# Designing a minibinder for a PhzA/B-like protein

The target is a PhzA/B-like protein from Streptomyces.

Target sequence: MTDTVDNPGPDTLKDIFTTSLKLLEEGDVEKWVALFAPDAVFEFVYAPPGFPTVIRGTEALRAQIGIMPQQLGVEFGEPVFHTATPDGLVVAEFTGDCTVRATGGRYRQDYISVVRFENGLITHFRDYWNPWLLMAAAGGETAWNEAVRALAG

Starting binder sequence: GLTKRERAEKYLERLAEQVKAYRKAKKKSDDDDDDDEVEERARAVGDTASVAMIAPFFLGDQDLNRRFLKVVSQL

Backbone model:
């Protein structure tokens, strides 16, 4: 049971989510992490092999997400909000024009994010995207799986 | 055996050497045999870079990521 759910109104929650996309585009990891509760849970729901699937807490989130803007450039489209509720649920659909910086590989990603807020902070973030597109732009599924094996020994 | 981080560092060191070799080969030649060497060295860079690029995500290691980006910026 949530202890206290005193969120700002749904329009403010939508604004916070939109700001989170801008912060990721800018690579401002510290401000992005500040949107989260300290014990927040972040999920890469369709994570490809070897990719983290669940990140718990803002320390781990800073470390993991801090890498993403350095390796992946994204220009996000404006989100379409399918849900934004007074009790803190936001569901947004949006696009990203993505570049894998090391290879120059480009792809267009479609995202759905299911986000829960408590007291104006994100407590749970489920991040849905097509992992095949990332793998293809990074060199393909075969190369991706070989890299996973190489690091495992 | 080696830890995942130690393996990642070995791949990064290998990548750095391969980038140097690629740049040297590209700089010295303009004939077909040297073009074949340049292509072969580019492929070796790509294969090693695939591992070195992904490793920071697996490890959550910002230092490895920064070092990887520095090496590939020389291409």
């Amino acid at each position: 049971m949530t202890d206290t759910v005193d969120n700002p109104g749904p329009d403010t929650l939508k604004d916070i989510f939109t700001t989170s996309l801008k912060l990721l585009e800018e690579g401002d990891v510290e401000k992005w992490v500040a949107l989260f509760a300290p014990d927040a849970v972040f999920e890469f729901v369709y994570a490809p092999p070897g990719f983290p699937t669940v990140i718990r807490g803002t320390e781990a989130l800073r470390a993991q997400i801090g890498i993403m803007p350095q390796q992946l450039g994204v220009e996000f489209g404006e989100p379409v909000f399918h849900t934004a509720t007074p009790d803190g649920l936001v569901v947004a659909e949006f696009t990203g024009d993505c570049t894998v910086r090391a290879t120059g590989g480009r792809y267009r990603q479609d995202y759905i994010s299911v986000v829960r807020f408590e007291n104006g902070l994100i407590t749970h973030f489920r991040d849905y995207w097509n992992p095949w597109l990332l793998m293809a732009a990074a060199g393909g599924e075969t190369a991706w799986n070989e890299a996973v094996r190489a690091l495992a020994g | 055996g080696l830890t995942k981080r130690e393996r990642a560092e070995k791949y990064l060191e290998r990548l750095a050497e391969q980038v140097k070799a690629y740049r040297k080969a590209k700089k010295k030649s303009d004939d077909d045999d040297d073009d074949d060497e340049v292509e072969e060295r580019a492929r070796a860079v790509g294969d090693t870079a695939s591992v070195a690029m992904i490793a920071p995500f697996f490890l959550g290691d910002q230092d490895l990521n920064r070092r990887f980006l520095k090496v590939v910026s020389q291409l």

All structures and binding outcomes here are computed predictions, and none has been measured.

## Helix 2 and its neighbors

Problem: The starting binder, our initial reference, receives F to M at position 57 in helix 2. How does this candidate compare?

Solution: Predicted affinity increases greatly. The starting binder has no reliable placement, whereas M57 nestles against target F51, Q71 and W144 and forms a backbone hydrogen bond with target Q64. Methionine's flexible, nonpolar chain probably suits this partly aromatic pocket. The candidate becomes the reference.

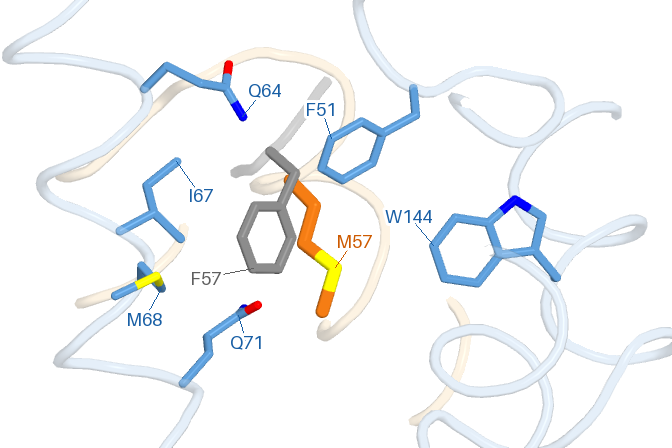
F to M at position 57 beside target F51, Q64, Q71 and W144, with the old side chain gray, the new one orange and target residues blue. The close-ups each come from a single predicted structure, whose polar contacts are dashed; the description keeps to bonds found in a majority of the models.

Problem: What follows from I to D at position 54 and F to Q at position 58 in helix 2, plus N to L at position 65 in helix 3?

Solution: The calculation strongly disfavors this candidate, which is discarded. In the reference, I54 and F58 cover a nonpolar patch including target W144 and A147, while N65 hydrogen-bonds to target Q70 and Q71. The candidate cannot be placed reliably, plausibly because the changes put polar groups against nonpolar surface and remove a hydrogen-bonding amide.

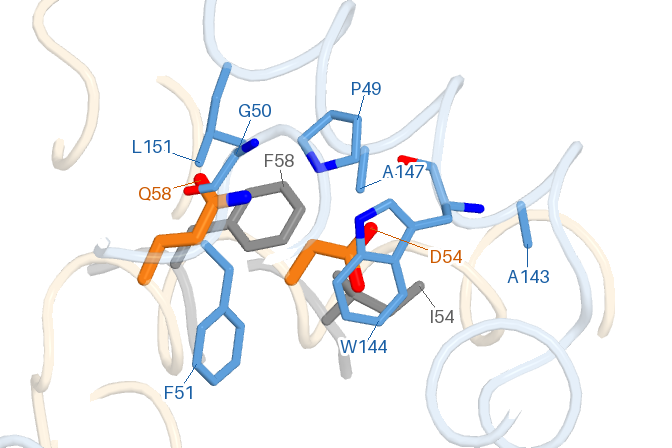
I to D at position 54 and F to Q at position 58, overlaid on the reference pose near target F51, W144 and A147.

Problem: Helix 2 takes A to M at position 55 and F to I at position 58. What is the effect?

Solution: The pair is predicted to stabilize the complex and is kept. A55 touches target L151, and the longer M55 also reaches target A147. I58 retains target G50, F51, W144 and L151 but gives up A147 and V148. Binder Q62 gains packing on target I67, though some hydrogen bonds elsewhere disappear. The new side chains may share the nonpolar surface more comfortably, but neither can be credited alone.

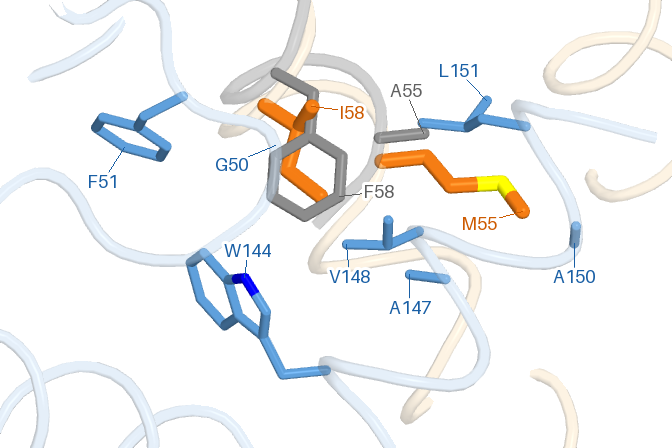
A to M at position 55 and F to I at position 58 near target F51, W144, A147 and L151.

Problem: Consider I to Y at position 54, with N to Q at position 65 and R to Q at position 66 in helix 3. Does predicted affinity change?

Solution: It decreases sharply, so the reference stays. Y54 keeps the packing of I54 and adds hydrogen bonds to the target backbone at M135 and A138 through G140. Q65 holds target Q71 but loses the bond N65 makes to target Q70, which binder Q66 now bonds instead. These contacts do not explain the drop, a reminder that extra hydrogen bonds need not help.

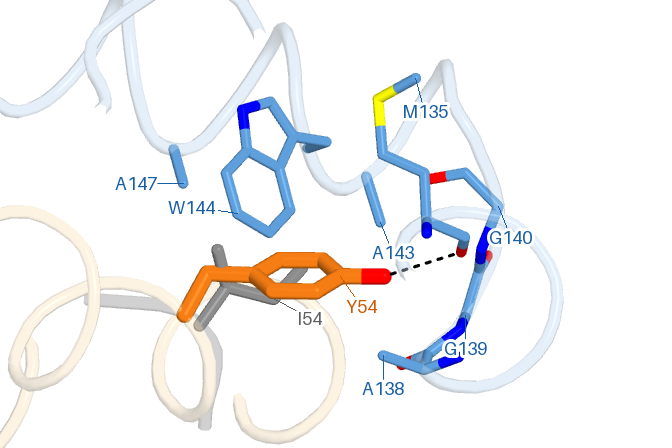
I to Y at position 54 beside target M135, A138, G139, G140 and W144.

## The flanking helices and the central patch

Problem: This candidate spans the binder: K to L at position 4 in helix 1, I to Y at position 58, and F to Y at position 68 in helix 3. How does it fare?

Solution: Predicted affinity is far lower, and the changes are dropped. In the reference, K4 rests on target L151, I58 sits against target G50, F51, W144 and L151, and F68 grazes target A102. No dependable pose remains. Since phenylalanine is accommodated at 58, tyrosine's hydroxyl is a likelier problem than its ring, although the other changes could be responsible.

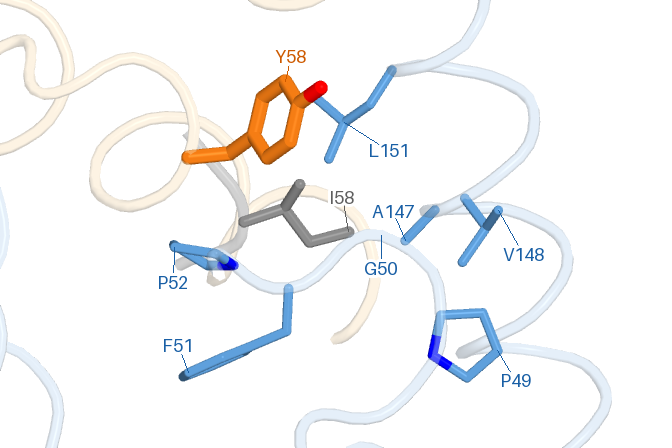
I to Y at position 58 among target G50, F51, V148 and L151.

Problem: What happens with R to K at position 7 in helix 1 and Q to H at position 62 in helix 3?

Solution: The pair is predicted to destabilize the complex severely and is set aside. R7 lies along target L151 and G153 and bonds to the backbone of A152, whereas K7 engages only L151. H62 keeps the bond Q62 makes to target Q70 but leaves G66 and I67. Binder Y11 gains a bond to target E146, while binder I58 loses target F51. Keeping the positive charge at 7 may not replace arginine's broad reach.

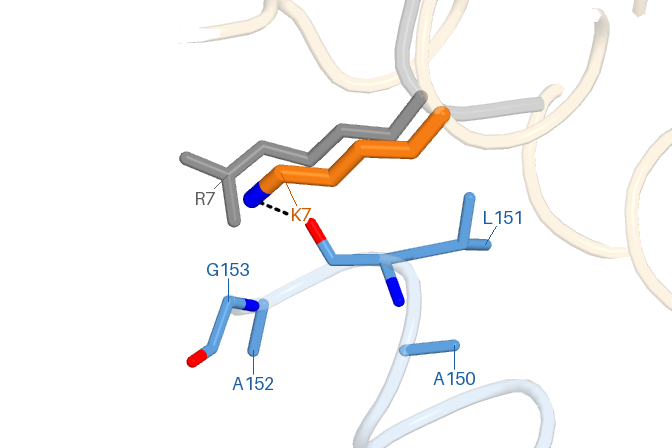
R to K at position 7 beside target L151, A152 and G153.

Problem: Try K to L at position 4 with L to H at position 59 in helix 2. Which way does the calculation go?

Solution: It strongly disfavors the candidate, leaving the reference in place. L4 touches target L151 just as K4 does, and binder Y11 gains a bond to target E146. However, H59 abandons the contact L59 makes with target L151 and only brushes Q64. Losing that leucine pairing is a plausible cost, though both candidates carrying L4 fare badly.

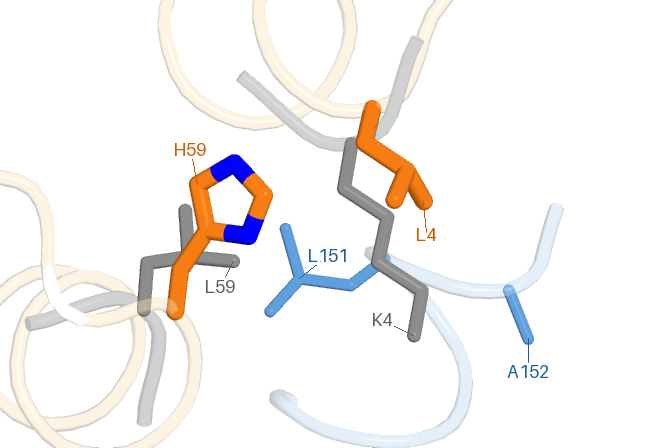
K to L at position 4 and L to H at position 59 near target L151 and A152.

Problem: Helix 2 receives V to I at position 51, I to F at position 54 and M to T at position 57. What results?

Solution: Predicted affinity falls steeply, and nothing carries forward. Binder V51 and I54 fit against target A143 and A147 in the reference, with M57 in its pocket, but the candidate has no trustworthy pose. Larger side chains may crowd the target helix, and threonine may be too short to replace methionine.

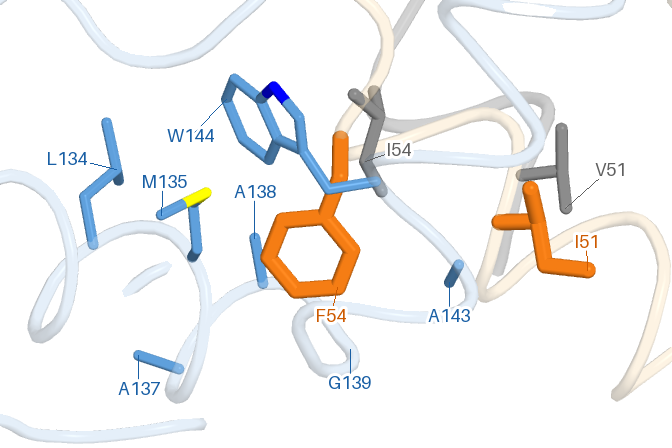
V to I at position 51 and I to F at position 54, overlaid on the reference pose near target A138, A143 and W144.

Problem: How do R to F at position 7, M to L at position 57 and F to K at position 68 compare with the reference?

Solution: Together they are predicted to destabilize the complex greatly, and they are rejected. Without a reliable pose, there is no evidence of replacements for R7's bond to target A152, M57's packing or F68's light touch on target A102. Branched leucine may fit the pocket poorly, but this combination cannot establish that.

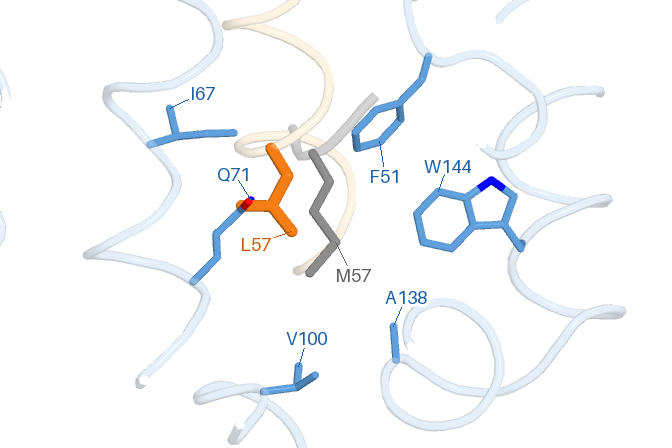
M to L at position 57, overlaid on the reference pose among target F51, Q71 and W144.

## The rim of the interface

Problem: What comes of K to H at position 26 in helix 1 and A to L at position 49 in helix 2?

Solution: Predicted affinity is higher, making this the new reference. Neither K26 nor H26 holds on to the target, and L49 adds only a glancing contact with target T103. Elsewhere, binder Y11, M53 and Q62 gain hydrogen bonds to target E146, Q71 and R62, respectively, while binder I58 loses target F51. The benefit may be indirect, through a shift in how the helices sit.

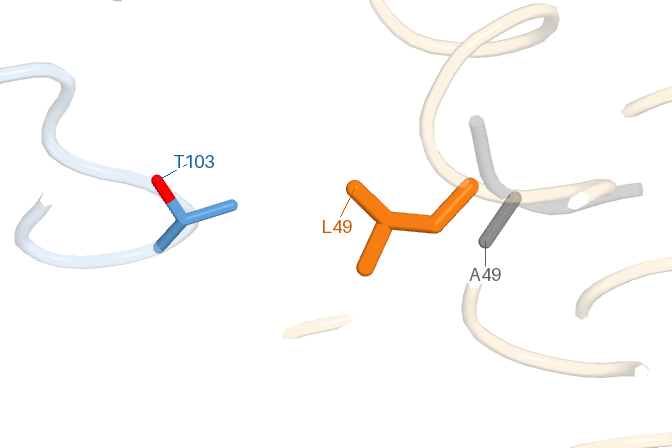
A to L at position 49 beside target T103.

Problem: Combine S to H at position 50 in helix 2 with Q to H at position 62 and L to Q at position 69 in helix 3. What is predicted?

Solution: Predicted affinity decreases, so the reference stands. H50 packs on target G139, which S50 only skims, and binder M53 and I58 gain packing. But H62 loses the bonds Q62 makes to the backbone of target R62 and A63, and Q69 has less contact with target Q70 than L69 does. Those losses may outweigh the gains.

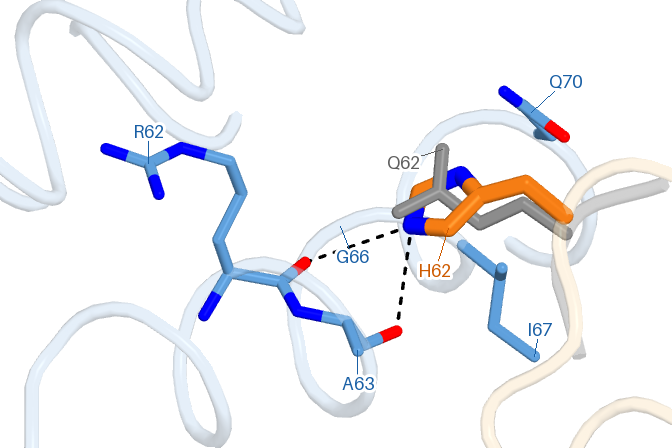
Q to H at position 62 near target R62, A63, G66 and I67.

Problem: Now S to H at position 50 and L to Q at position 69 come with P to I at position 56 in helix 2. How does this set fare?

Solution: It is favored by the calculation and becomes the reference. H50 settles on target A138 and G139, and Q69 trades packing for a bond to the backbone of target Q70. I56, like P56, merely grazes target I67 and Q71, but removing proline may steady the helix: binder M55 and M57 gain packing, although M53 loses a bond. The contrast with the previous candidate points to keeping Q62, replacing P56, or both.

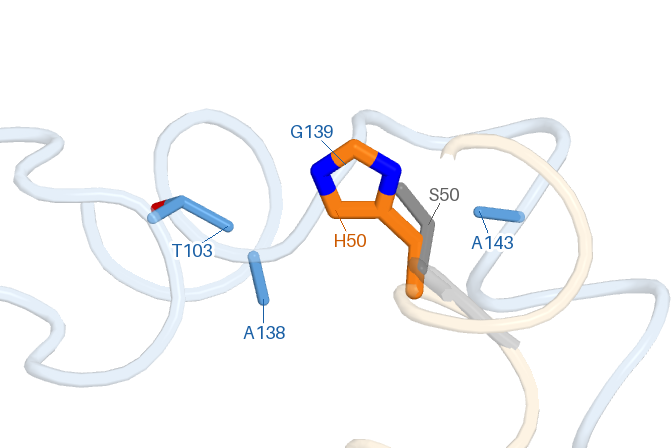
S to H at position 50 near target T103, A138, G139 and A143.

Problem: What is the effect of H to S at position 50 with I to V at position 56?

Solution: Predicted affinity is essentially unchanged, and the reference is retained. S50 loosens contact with target A138 and G139, while V56 touches as lightly as I56. Binder M57 loses target F51, and binder N65 stops packing on target Q71. Histidine at 50 therefore seems dispensable.

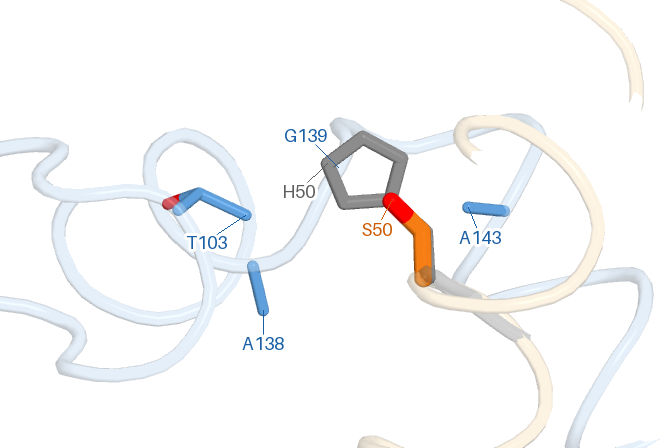
H to S at position 50 near target A138, G139 and A143.

## The pocket and its surroundings

Problem: H to S at position 50 is paired with M to W at position 57. Does the calculation favor this?

Solution: It shows no clear preference, so the reference stays. S50 replaces packing with a bond to the backbone of target A138. W57 loses target F51 but keeps Q64, L134 and W144, reaches V100 and A138, and hydrogen-bonds to Q71. The pocket apparently accepts a large ring, so bulk alone cannot explain the poor showing of F57.

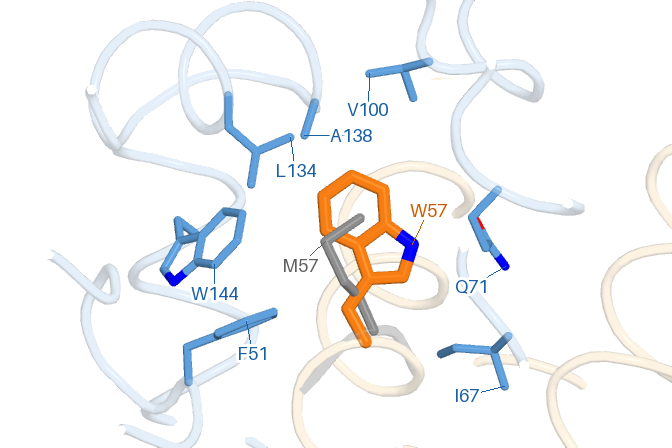
M to W at position 57 among target F51, Q71, V100, L134 and W144.

Problem: What does Q to N at position 62 do by itself?

Solution: Predicted affinity holds level, and the change is not adopted. The shorter amide still packs on target I67 but loses the bond to the backbone of target R62. That bond thus appears optional, and its loss alone is unlikely to explain the H62 results.

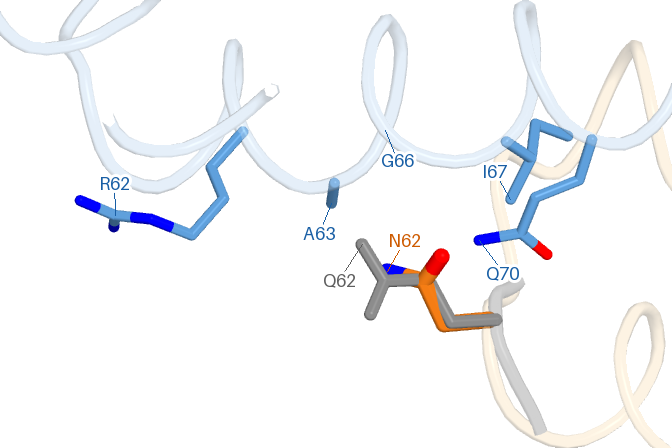
Q to N at position 62 near target R62 and I67.

Problem: How does the binder respond to K to F at position 4, L to A at position 59, and D to K at position 61 in the loop after helix 2?

Solution: The calculation heavily disfavors the candidate, which is dropped. F4 preserves contact with target L151, and K61 skims target I67 as D61 does. Small A59, however, no longer reaches target L151, echoing H59. This suggests L59 matters, but both replacements accompany a change at 4, and here a charge is also reversed.

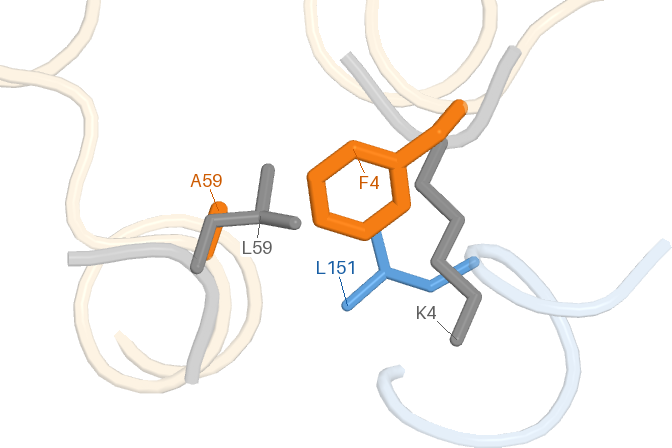
K to F at position 4 and L to A at position 59 beside target L151.

Problem: What about H to N at position 50 alone?

Solution: Predicted affinity stays about the same, as does the reference. N50 keeps target G139 but loses A138, and binder N65 stops packing on target Q71. This rim position seems to tolerate several polar side chains.

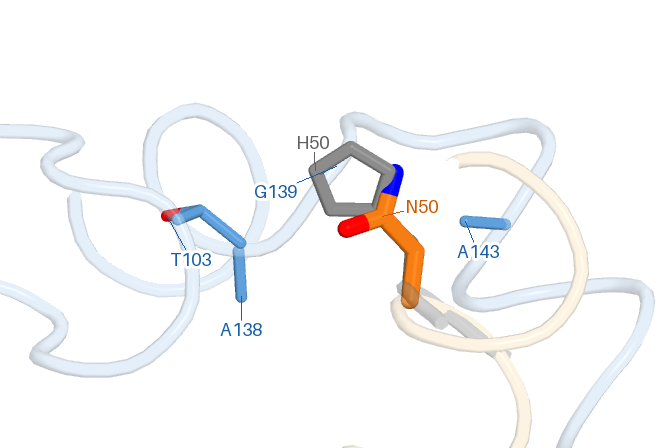
H to N at position 50 near target A138 and G139.

## What the target wants

The best design carries H26, L49, H50, M55, I56, M57, I58 and Q69. It has a confidently modelled interface and far higher predicted affinity than the start.

Final binder sequence: GLTKRERAEKYLERLAEQVKAYRKAHKKSDDDDDDDEVEERARAVGDTLHVAMIMIMILGDQDLNRRFQKVVSQL

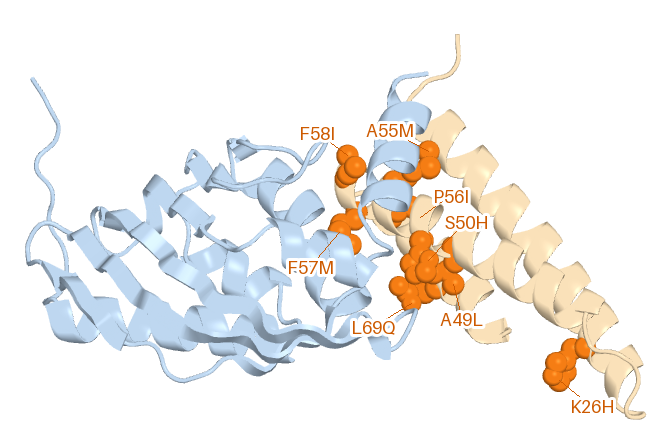
The final complex, with the target pale blue, the binder pale orange and side chains that differ from the start as orange spheres.

The predictions favor a nonpolar face on binder helix 2. Methionine at 57, the only change shown to help by itself, fills the pocket formed by target F51, Q71, L134 and W144, where tryptophan also appears acceptable. Aliphatic V51, I54, M55, I58 and L59 cover the target helix from A143 to L151, with I58 also reaching target G50 and F51.

Around that core, the predictions favor keeping binder K4 and R7 against target L151, an amide at 62 beside target I67, and N65 bonded to target Q70 and Q71. Binder position 50 accepts histidine, serine or asparagine, and 56 isoleucine or valine.

The calculation disfavors phenylalanine at 57, along with candidates carrying charged or aromatic residues at 54, glutamine or tyrosine at 58, threonine or leucine at 57, histidine at 62, or replacements for K4, R7 or L59. Apart from F57, these warnings rest on combined changes, so each is a likely risk rather than an isolated cause.